Client: My target is a caspase family p20 domain-containing protein from Rhipicephalus, possibly just one domain of it. The site is a strand near its C-terminus, with the neighbouring helices and loops.

Target: MRIFAGRPAPNYPVLPTALEDEEYRMTHPKRGKCVIFNNRFFAPHTKLSERRGTDLDADNLYYRFCGLGFESVIHHNFSRKEMLEELERLGQQNYQDDDCFVCCILTHGDRDVLYATDGKFPVDSVMDPFRGDVCPTLLGKPKLFFIQAACQ

Starting minibinder: MDSDDEDEEAARYIKELKRLMERLKSADSEEKTRLIEEMLKVAMKLSALKGIIVIFFDAKGGAYISFDDGKDRKIGSSSAKGDFIEDHLPIK

A model of the two together, with the target as the first chain:
């Protein structure tokens, strides 16, 4: 367990953080989406090791972003094709009613290259579908990408 | 708030993120959870000013912050990224 310690199931707290969080400047009906790509197992030809502990880290991120008001989802062990197609699909969505967008990626990689379960792709492929010329309903809205390539 | 004030505010958030990432190096599991939560809140504030924020933790224990102001990707998708913060002393 790397990023988040396991926590008891919450009794649906408003926010788990302190009262000083009043500065979230939300001007739209929805907080936004949080999409988590969680890759634990990799095809043998990649020679990449199993990322033990990543499932708990993904669940902890899911819980945290739900507590912050996000509509959150976890995608487990996507192939390169599946990841790129899902990112493209997400970039084509209508975010008119959303304040921001969050994407978390827990996988193998470095600053230039990330791995899906069966192959690699450029880190920029993650952000490109959400840039303003591609996804105009997110233009001028916060877009946070949290990428963890560290092995435990 | 004019653009100079936004730049100063963004610099404060970047400094706070770096401080939190430095603390992560020696944190136990409970403190790591709290620190990550604080980092996400600060990152959201920074992202409100700069558009795209990338927080990257690499396999060697390094941690990096970069941003792209979300401007005009057509004019220089490789060179028109906003001020890319390369001041990324890895957190070891």
């Amino acid at each position: 367990m790397r990023i988040f310690a396991g926590r008891p199931a919450p009794n649906y707290p408003v926010l788990p953080t302190a009262l000083e969080d009043e500065e979230y400047r939300m001007t739209h009906p929805k907080r936004g989406k949080c999409v988590i790509f969680n890759n634990r197992f990799f095809a043998p030809h990649t020679k990449l090791s199993e990322r033990r502990g990543t499932d708990l880290d993904a669940d902890n991120l899911y819980y945290r972003f739900c507590g912050l008001g996000f509509e959150s989802v976890i995608h487990h062990n996507f192939s390169r094709k599946e990841m790129l197609e899902e990112l493209e699909r997400l970039g084509q969505q209508n975010y008119q009613d959303d304040d921001c967008f969050v994407c978390c990626i827990l996988t193998h990689g470095d600053r230039d290259v990330l791995y899906a379960t069966d192959g690699k792709f450029p880190v920029d492929s993650v952000m490109d579908p959400f840039r303003g010329d591609v996804c105009p309903t997110l233009l001028g809205k916060p877009k946070l990408f949290f990428i963890q390539a560290a092995c435990q | 708030m004019d653009s100079d004030d936004e730049d100063e505010e963004a610099a404060r958030y970047i400094k706070e993120l770096k401080r939190l990432m430095e603390r992560l190096k020696s944190a136990d599991s409970e403190e790591k959870t709290r620190l990550i939560e604080e980092m996400l809140k600060v990152a959201m504030k920074l992202s409100a000013l700069k558009g795209i924020i990338v927080i990257f933790f690499d396999a060697k224990g390094g941690a990096y912050i970069s941003f792209d102001d979300g401007k005009d990707r057509k004019i220089g998708s490789s060179s028109a990224k906003g001020d890319f913060i390369e001041d990324h002393l890895p957190i070891k």

Consultant: Structures and outcomes here are computed, not measured, with each effect drawn from comparing predicted interfaces. Binder residues 52 to 57 run along target Lys143 to Ala149, pairing through backbone hydrogen bonds, while the binder's second helix covers target Phe65, Leu144 and Phe146. Your minibinder is our initial working design.

Client: Consider p.Ser47Tyr with p.Arg73Val. Binder Ser47 touches target Pro142 and hydrogen-bonds to the target's Lys143 backbone; Arg73 has no stable partner. Is binding raised, lowered or preserved?

Consultant: Sharply lowered, in the prediction. Tyr47 reaches target Gly140 and Lys141, and the binder sits differently. The ring may be too bulky for the original arrangement.

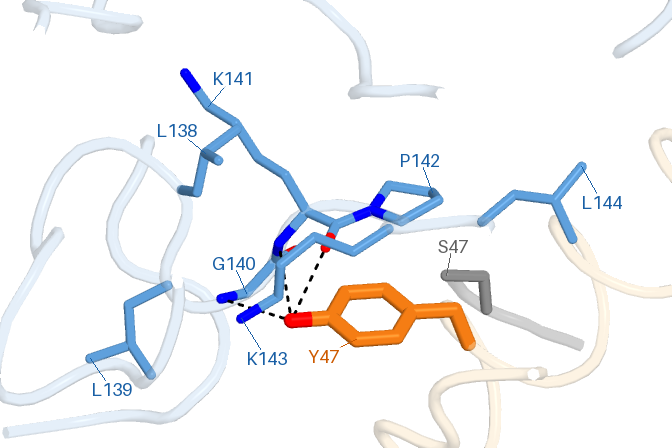
The p.Ser47Tyr change beside target Gly140 to Lys143, with the old side chain gray, the new orange and target residues blue. Only one of the repeated predictions is pictured each time, with dashes for its possible hydrogen bonds; the text counts only contacts that most of the models share.

Client: Binder Gly51 pairs with the backbone of target Lys143, and Tyr64 lies against target Arg111. How do p.Gly51Phe and p.Tyr64Asp change affinity?

Consultant: They are predicted to lower it. Asp64 gains a salt bridge to target Arg111, but Phe51 loses the backbone bond. Glycine's flexibility may help start the strand pairing.

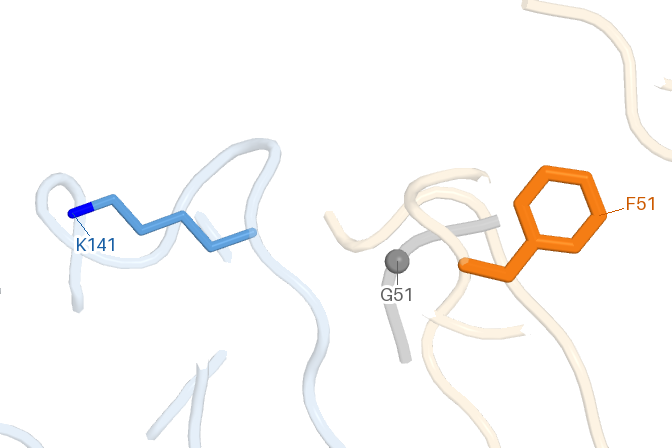
The p.Gly51Phe change near target Lys141.

Client: Binder Ser47 meets target Pro142 and Lys143; Phe56 contacts target Asp110, Arg111, Ile147 and Ala149. Is p.Ser47Trp with p.Phe56Tyr worth synthesizing for tighter binding?

Consultant: No, expect much worse binding. No reliable placement emerges, so contacts cannot explain it, though bulk at binder position 47 is again a suspect.

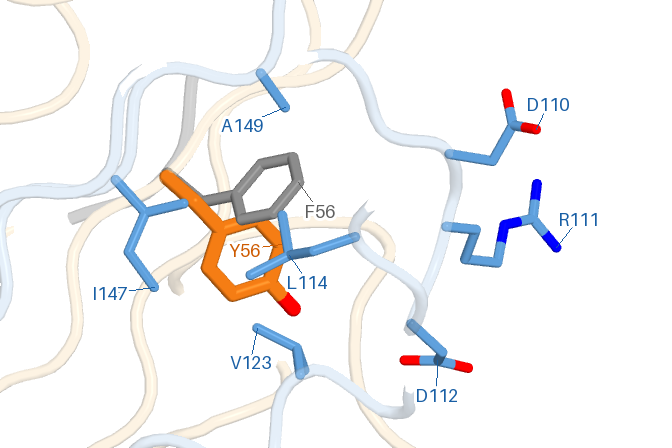
The p.Phe56Tyr change among target Asp110, Arg111 and Ile147.

Client: Binder Lys32 has no lasting contact, and Asp58 grazes target Ala149 and Ala150. With p.Lys32Leu and p.Asp58Ser, is binding tightened or loosened?

Consultant: Loosened, as modelled. Leu32 brushes target Phe146, and Ser58 pairs with target Ile147 in a different binding arrangement, suggesting that the strand slips out of register.

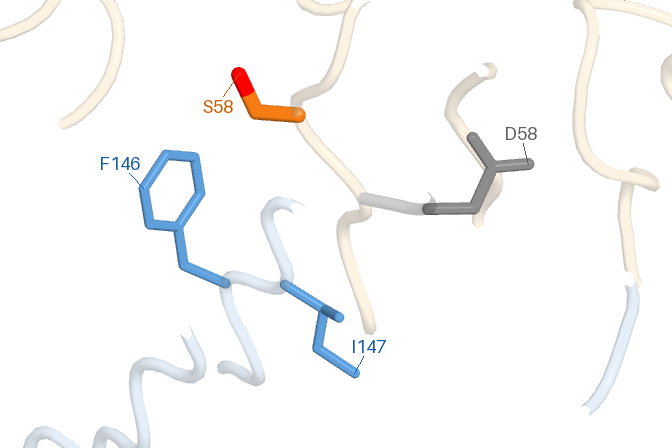
The p.Asp58Ser change near target Phe146 and Ile147, with the old binder overlaid on the new pose.

Client: Binder Thr33 skims target Arg64; Ile53 pairs with target Lys143 and Phe145 and touches Leu144. Is the binder worse after p.Thr33Met and p.Ile53Val?

Consultant: No, it is predicted to bind better, and becomes the working design. Met33 reaches target Asn60, while Val53 keeps isoleucine's contacts. Methionine's length may add useful packing, but neither change is tested alone.

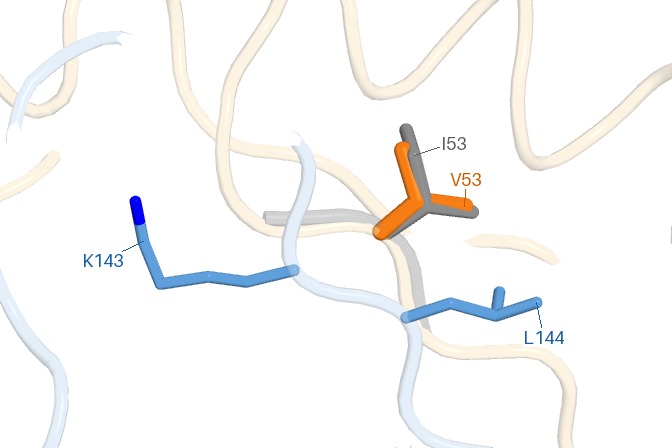
The p.Ile53Val change beside target Lys143 and Leu144.

Client: Binder Phe57 rests on target Phe146 and Gln148 and pairs with Ile147 and Ala149; Tyr64 meets target Arg111. Tell me whether p.Phe57Thr with p.Tyr64Glu gains or loses affinity.

Consultant: It loses a great deal of predicted affinity. Thr57 touches only target Ile147, without the backbone bonds, and Glu64 finds no partner. The phenylalanine ring probably steadies the strand.

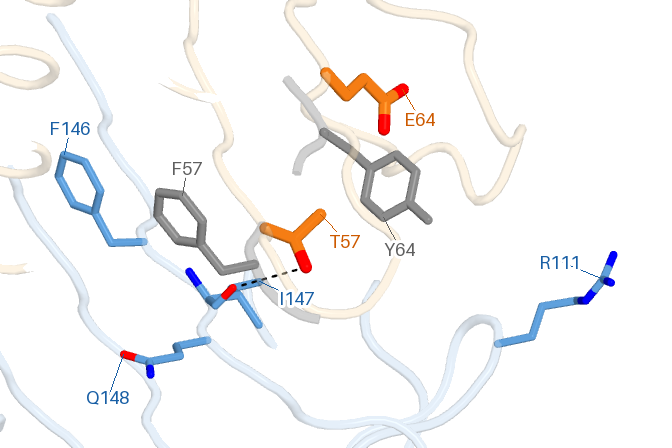
The p.Phe57Thr and p.Tyr64Glu changes with target Arg111, Phe146 and Gln148.

Client: Consider p.Val54Ala with p.Tyr64Phe. Binder Val54 nestles against target Met127, Phe145 and Ile147, and Tyr64 against target Arg111. Does binding rise, fall or hold?

Consultant: Modelled binding falls steeply. Phe64 keeps its contact, but Ala54 scarcely reaches target Phe145. Alanine seems too small for this hydrophobic patch.

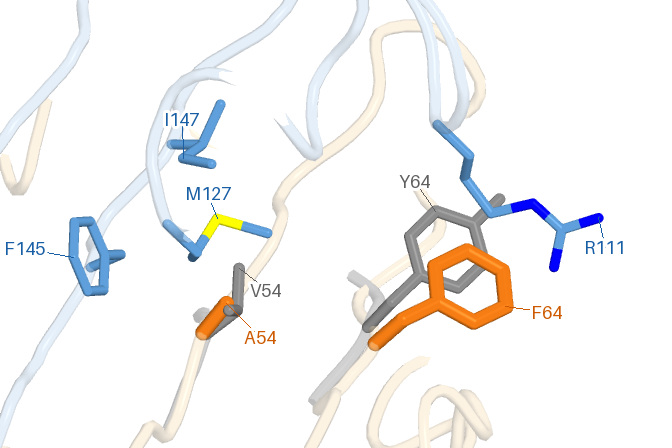
The p.Val54Ala and p.Tyr64Phe changes with target Arg111, Met127 and Phe145.

Client: Binder Asp58 and Ala59 lightly touch the target around Ala149. How do p.Asp58Phe and p.Ala59Gly change affinity?

Consultant: Computed affinity drops greatly. Phe58 only grazes target Ile147 and Ala149, Gly59 disengages, and distant binder Ser47 and Gly51 lose their bonds to target Lys143. Disturbing one end of the strand may unsettle the other.

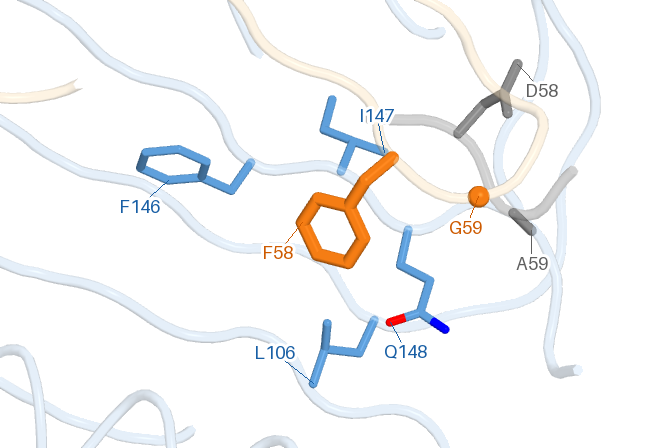
The p.Asp58Phe and p.Ala59Gly changes near target Phe146 to Gln148, with the old binder overlaid on the new pose.

Client: Binder Ile52 contacts target Arg131, Lys143 and Phe145; Phe56 sits among target Asp110, Arg111, Leu114, Ile147 and Ala149. Is p.Ile52Leu with p.Phe56Trp worth making?

Consultant: No, it is expected to bind far worse. Leu52 trades target Arg131 for Met127, and Trp56 retains only target Ile147. The larger ring probably fits poorly.

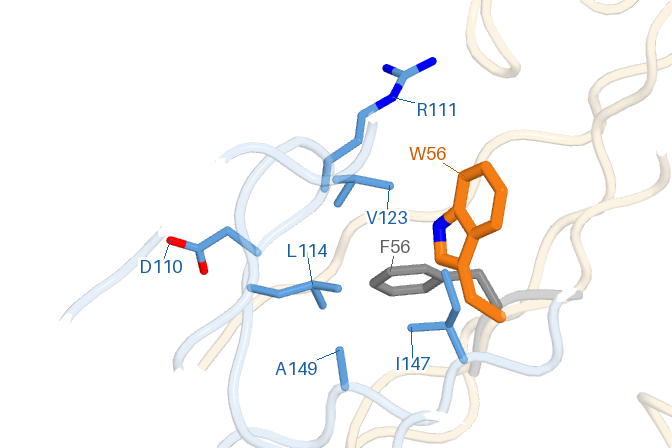
The p.Phe56Trp change among target Arg111, Leu114 and Ile147.

Client: Binder Glu37 forms a salt bridge with target Arg64; Ser47 touches target Pro142 and bonds to Lys143. Do p.Glu37Leu and p.Ser47Ala tighten or loosen binding?

Consultant: They tighten it, by prediction, and both join the working design. Those polar bonds go, but Leu37 lies against target Arg64 and Ala47 against target Pro142. Binder Leu40 gains target Leu144, Met44 gains target Pro142, and Asp72 bridges to target Arg111. The helix may settle better through nonpolar packing, though either change could be responsible.

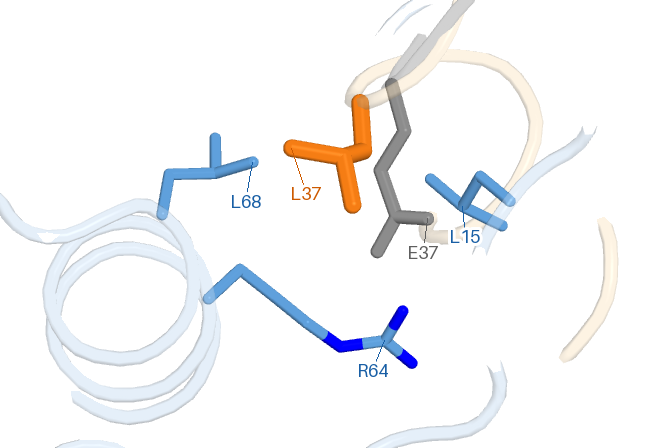
The p.Glu37Leu change near target Leu15, Arg64 and Leu68.

Client: Binder Val54 touches target Met127 and Phe145; Phe57 covers target Phe146 and Gln148. Is p.Val54Ile with p.Phe57Thr worse than the working design?

Consultant: Yes, predicted binding is weaker. Ile54 loses target Phe145, and Thr57 keeps its backbone bonds but loses the ring's contacts. Strand pairing apparently needs side-chain support.

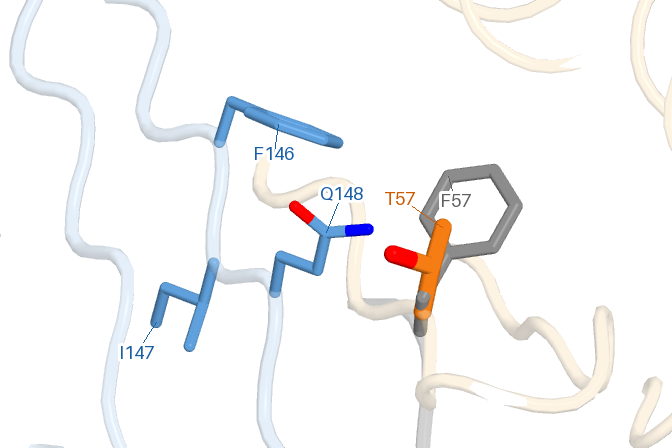
The p.Phe57Thr change beside target Phe146 to Gln148.

Client: Binder Met44 contacts target Cys100, Pro142 and Leu144; His88 meets target Gln152. Does p.Met44Ser with p.His88Val gain or lose affinity?

Consultant: It loses heavily, as computed. Ser44 hardly reaches target Pro142 and Leu144, and Val88 loses contact. Removing methionine likely leaves a hydrophobic hollow unfilled.

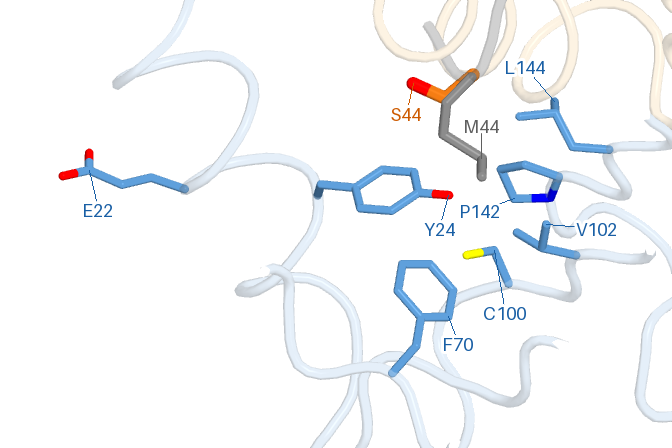
The p.Met44Ser change facing target Cys100, Pro142 and Leu144.

Client: Consider p.Leu40Met with p.Phe56His. Binder Leu40 touches target Phe65, Leu144 and Phe146; Phe56 touches target Asp110, Arg111, Ile147 and Ala149. Is binding raised, lowered or preserved?

Consultant: Roughly preserved in the prediction, so the working design stays. Met40 keeps leucine's partners, while His56 contacts target Arg111, Val123 and Ile147 and hydrogen-bonds to the Asp110 backbone. Similar sizes may explain the tolerance.

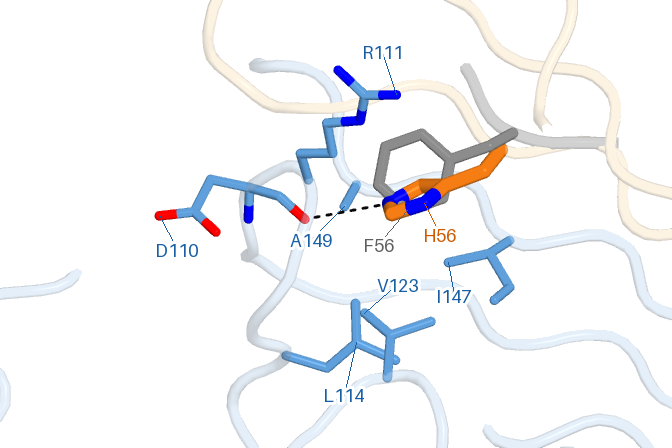
The p.Phe56His change among target Asp110, Arg111, Val123 and Ile147.

Client: Binder Ile55 pairs with the target strand and touches its Phe146; Ala59 pairs with target Ala149 and touches Ala150. How do p.Ile55Val and p.Ala59Val change affinity?

Consultant: Expect a large drop. Val55 keeps its contacts, but Val59 loses its backbone bond and moves to target Gln148, while binder Leu40 and Met44 shed contacts. Branching at binder position 59 may displace the strand.

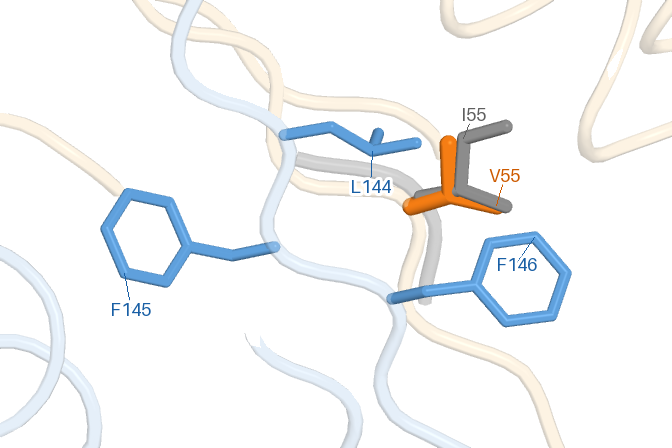
The p.Ile55Val change beside target Leu144 to Phe146.

Client: Binder Leu37 leans on target Arg64, and Asp68 forms a salt bridge with target Arg131. Is p.Leu37Glu with p.Asp68Phe worth synthesizing?

Consultant: No, modelled binding is much worse. Glu37 regains its bridge, but Phe68 merely brushes target Met127. The restored charge pair seemingly cannot make up for the lost one and leucine's packing.

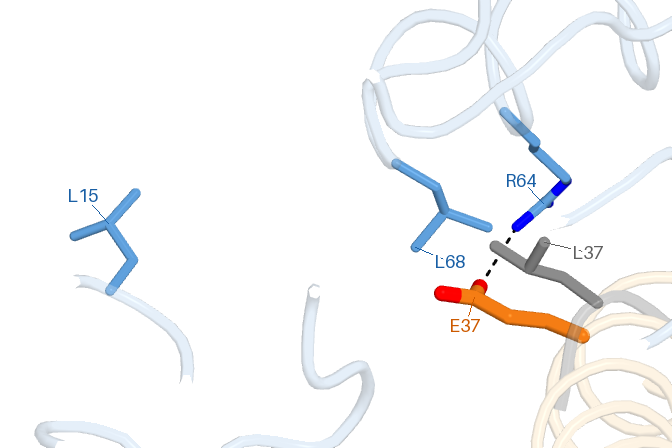
The p.Leu37Glu change near target Arg64 and Leu68.

Client: Binder Ala43 touches target Leu144; Asp83 skims target Gln148 and Cys151. With p.Ala43Thr and p.Asp83Trp, is binding tighter or looser?

Consultant: Looser, by prediction. Thr43 keeps its partner, and Trp83 lands on target Phe146 while binder Phe57 leaves it. Tryptophan may compete for an already covered surface.

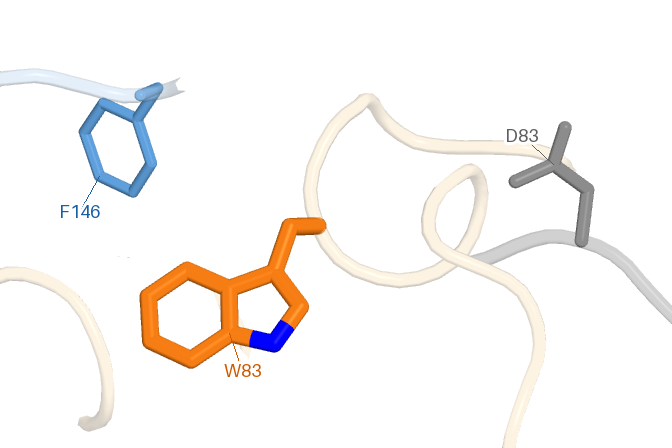
The p.Asp83Trp change beside target Phe146, with the old binder overlaid on the new pose.

Client: Binder Ala48 grazes target Pro142; Ala59 engages target Ala149 and Ala150. Is the binder worse after p.Ala48Pro and p.Ala59Glu?

Consultant: Yes, far worse, as modelled. Pro48 presses on target Pro142, which binder Met44 loses, and Glu59 keeps its backbone bond but leaves target Ala150. Proline may distort the helix, and glutamate may be too large.

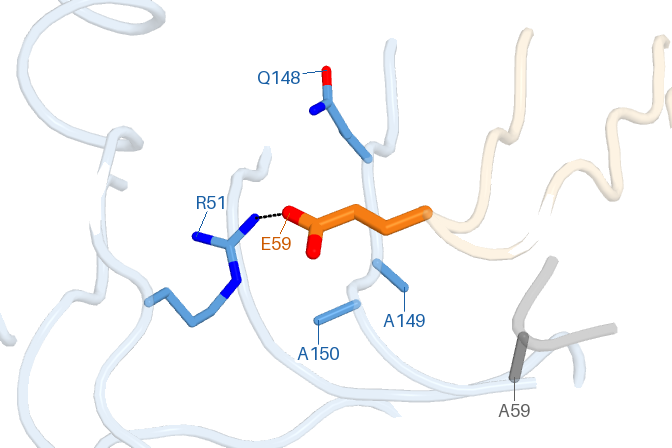
The p.Ala59Glu change near target Arg51, Ala149 and Ala150, with the old binder overlaid on the new pose.

Client: Binder Asp68 bridges to target Arg131, and Glu86 touches target Leu56. Tell me whether p.Asp68Leu with p.Glu86Met gains or loses affinity.

Consultant: It loses predicted affinity. Neither new residue holds a contact, and the binder sits differently. These acidic loop residues may help orient it.

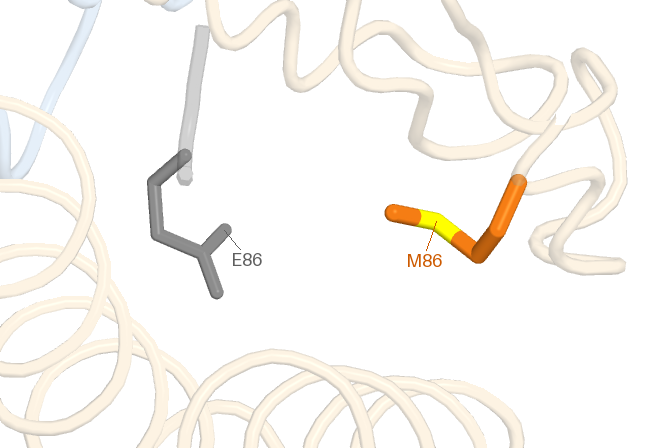
The p.Glu86Met change, with the old binder overlaid on the new pose and no target residue close enough to draw.

Client: Which design is best overall?

Consultant: The working design carrying p.Thr33Met, p.Glu37Leu, p.Ser47Ala and p.Ile53Val, which is predicted to bind far better than the start.

Its sequence: MDSDDEDEEAARYIKELKRLMERLKSADSEEKMRLILEMLKVAMKLAALKGIVVIFFDAKGGAYISFDDGKDRKIGSSSAKGDFIEDHLPIK

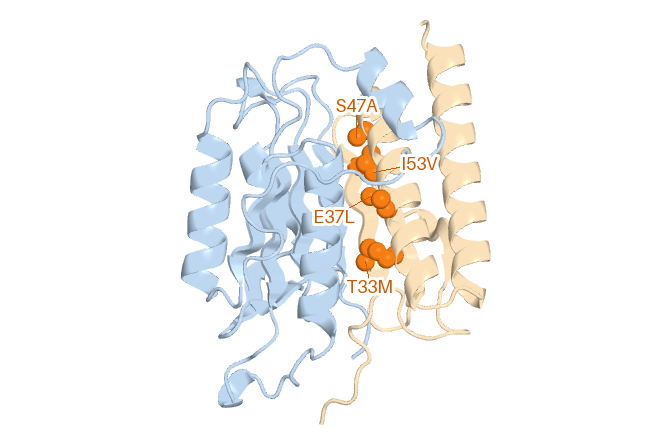
The whole final complex, with the target pale blue, the binder pale orange and side chains differing from the start as orange spheres.

Client: What does this target want from a binder?

Consultant: The predictions favor a binder strand paired along target Lys143 to Ala149, with glycine at binder position 51, valines at 53 and 54, phenylalanine or histidine at 56, phenylalanine at 57 and alanine at 59. On the binder helix, they favor leucine or methionine at 33, 37, 40 and 44, and alanine at 43, 47 and 48. An acid at binder position 68 suits target Arg131.

They disfavor bulk at binder positions 47 and 59, larger rings at 56, proline in the helix, and shrinking 44, 54 or 57. Because the changes come in pairs, each single-position preference remains an inference.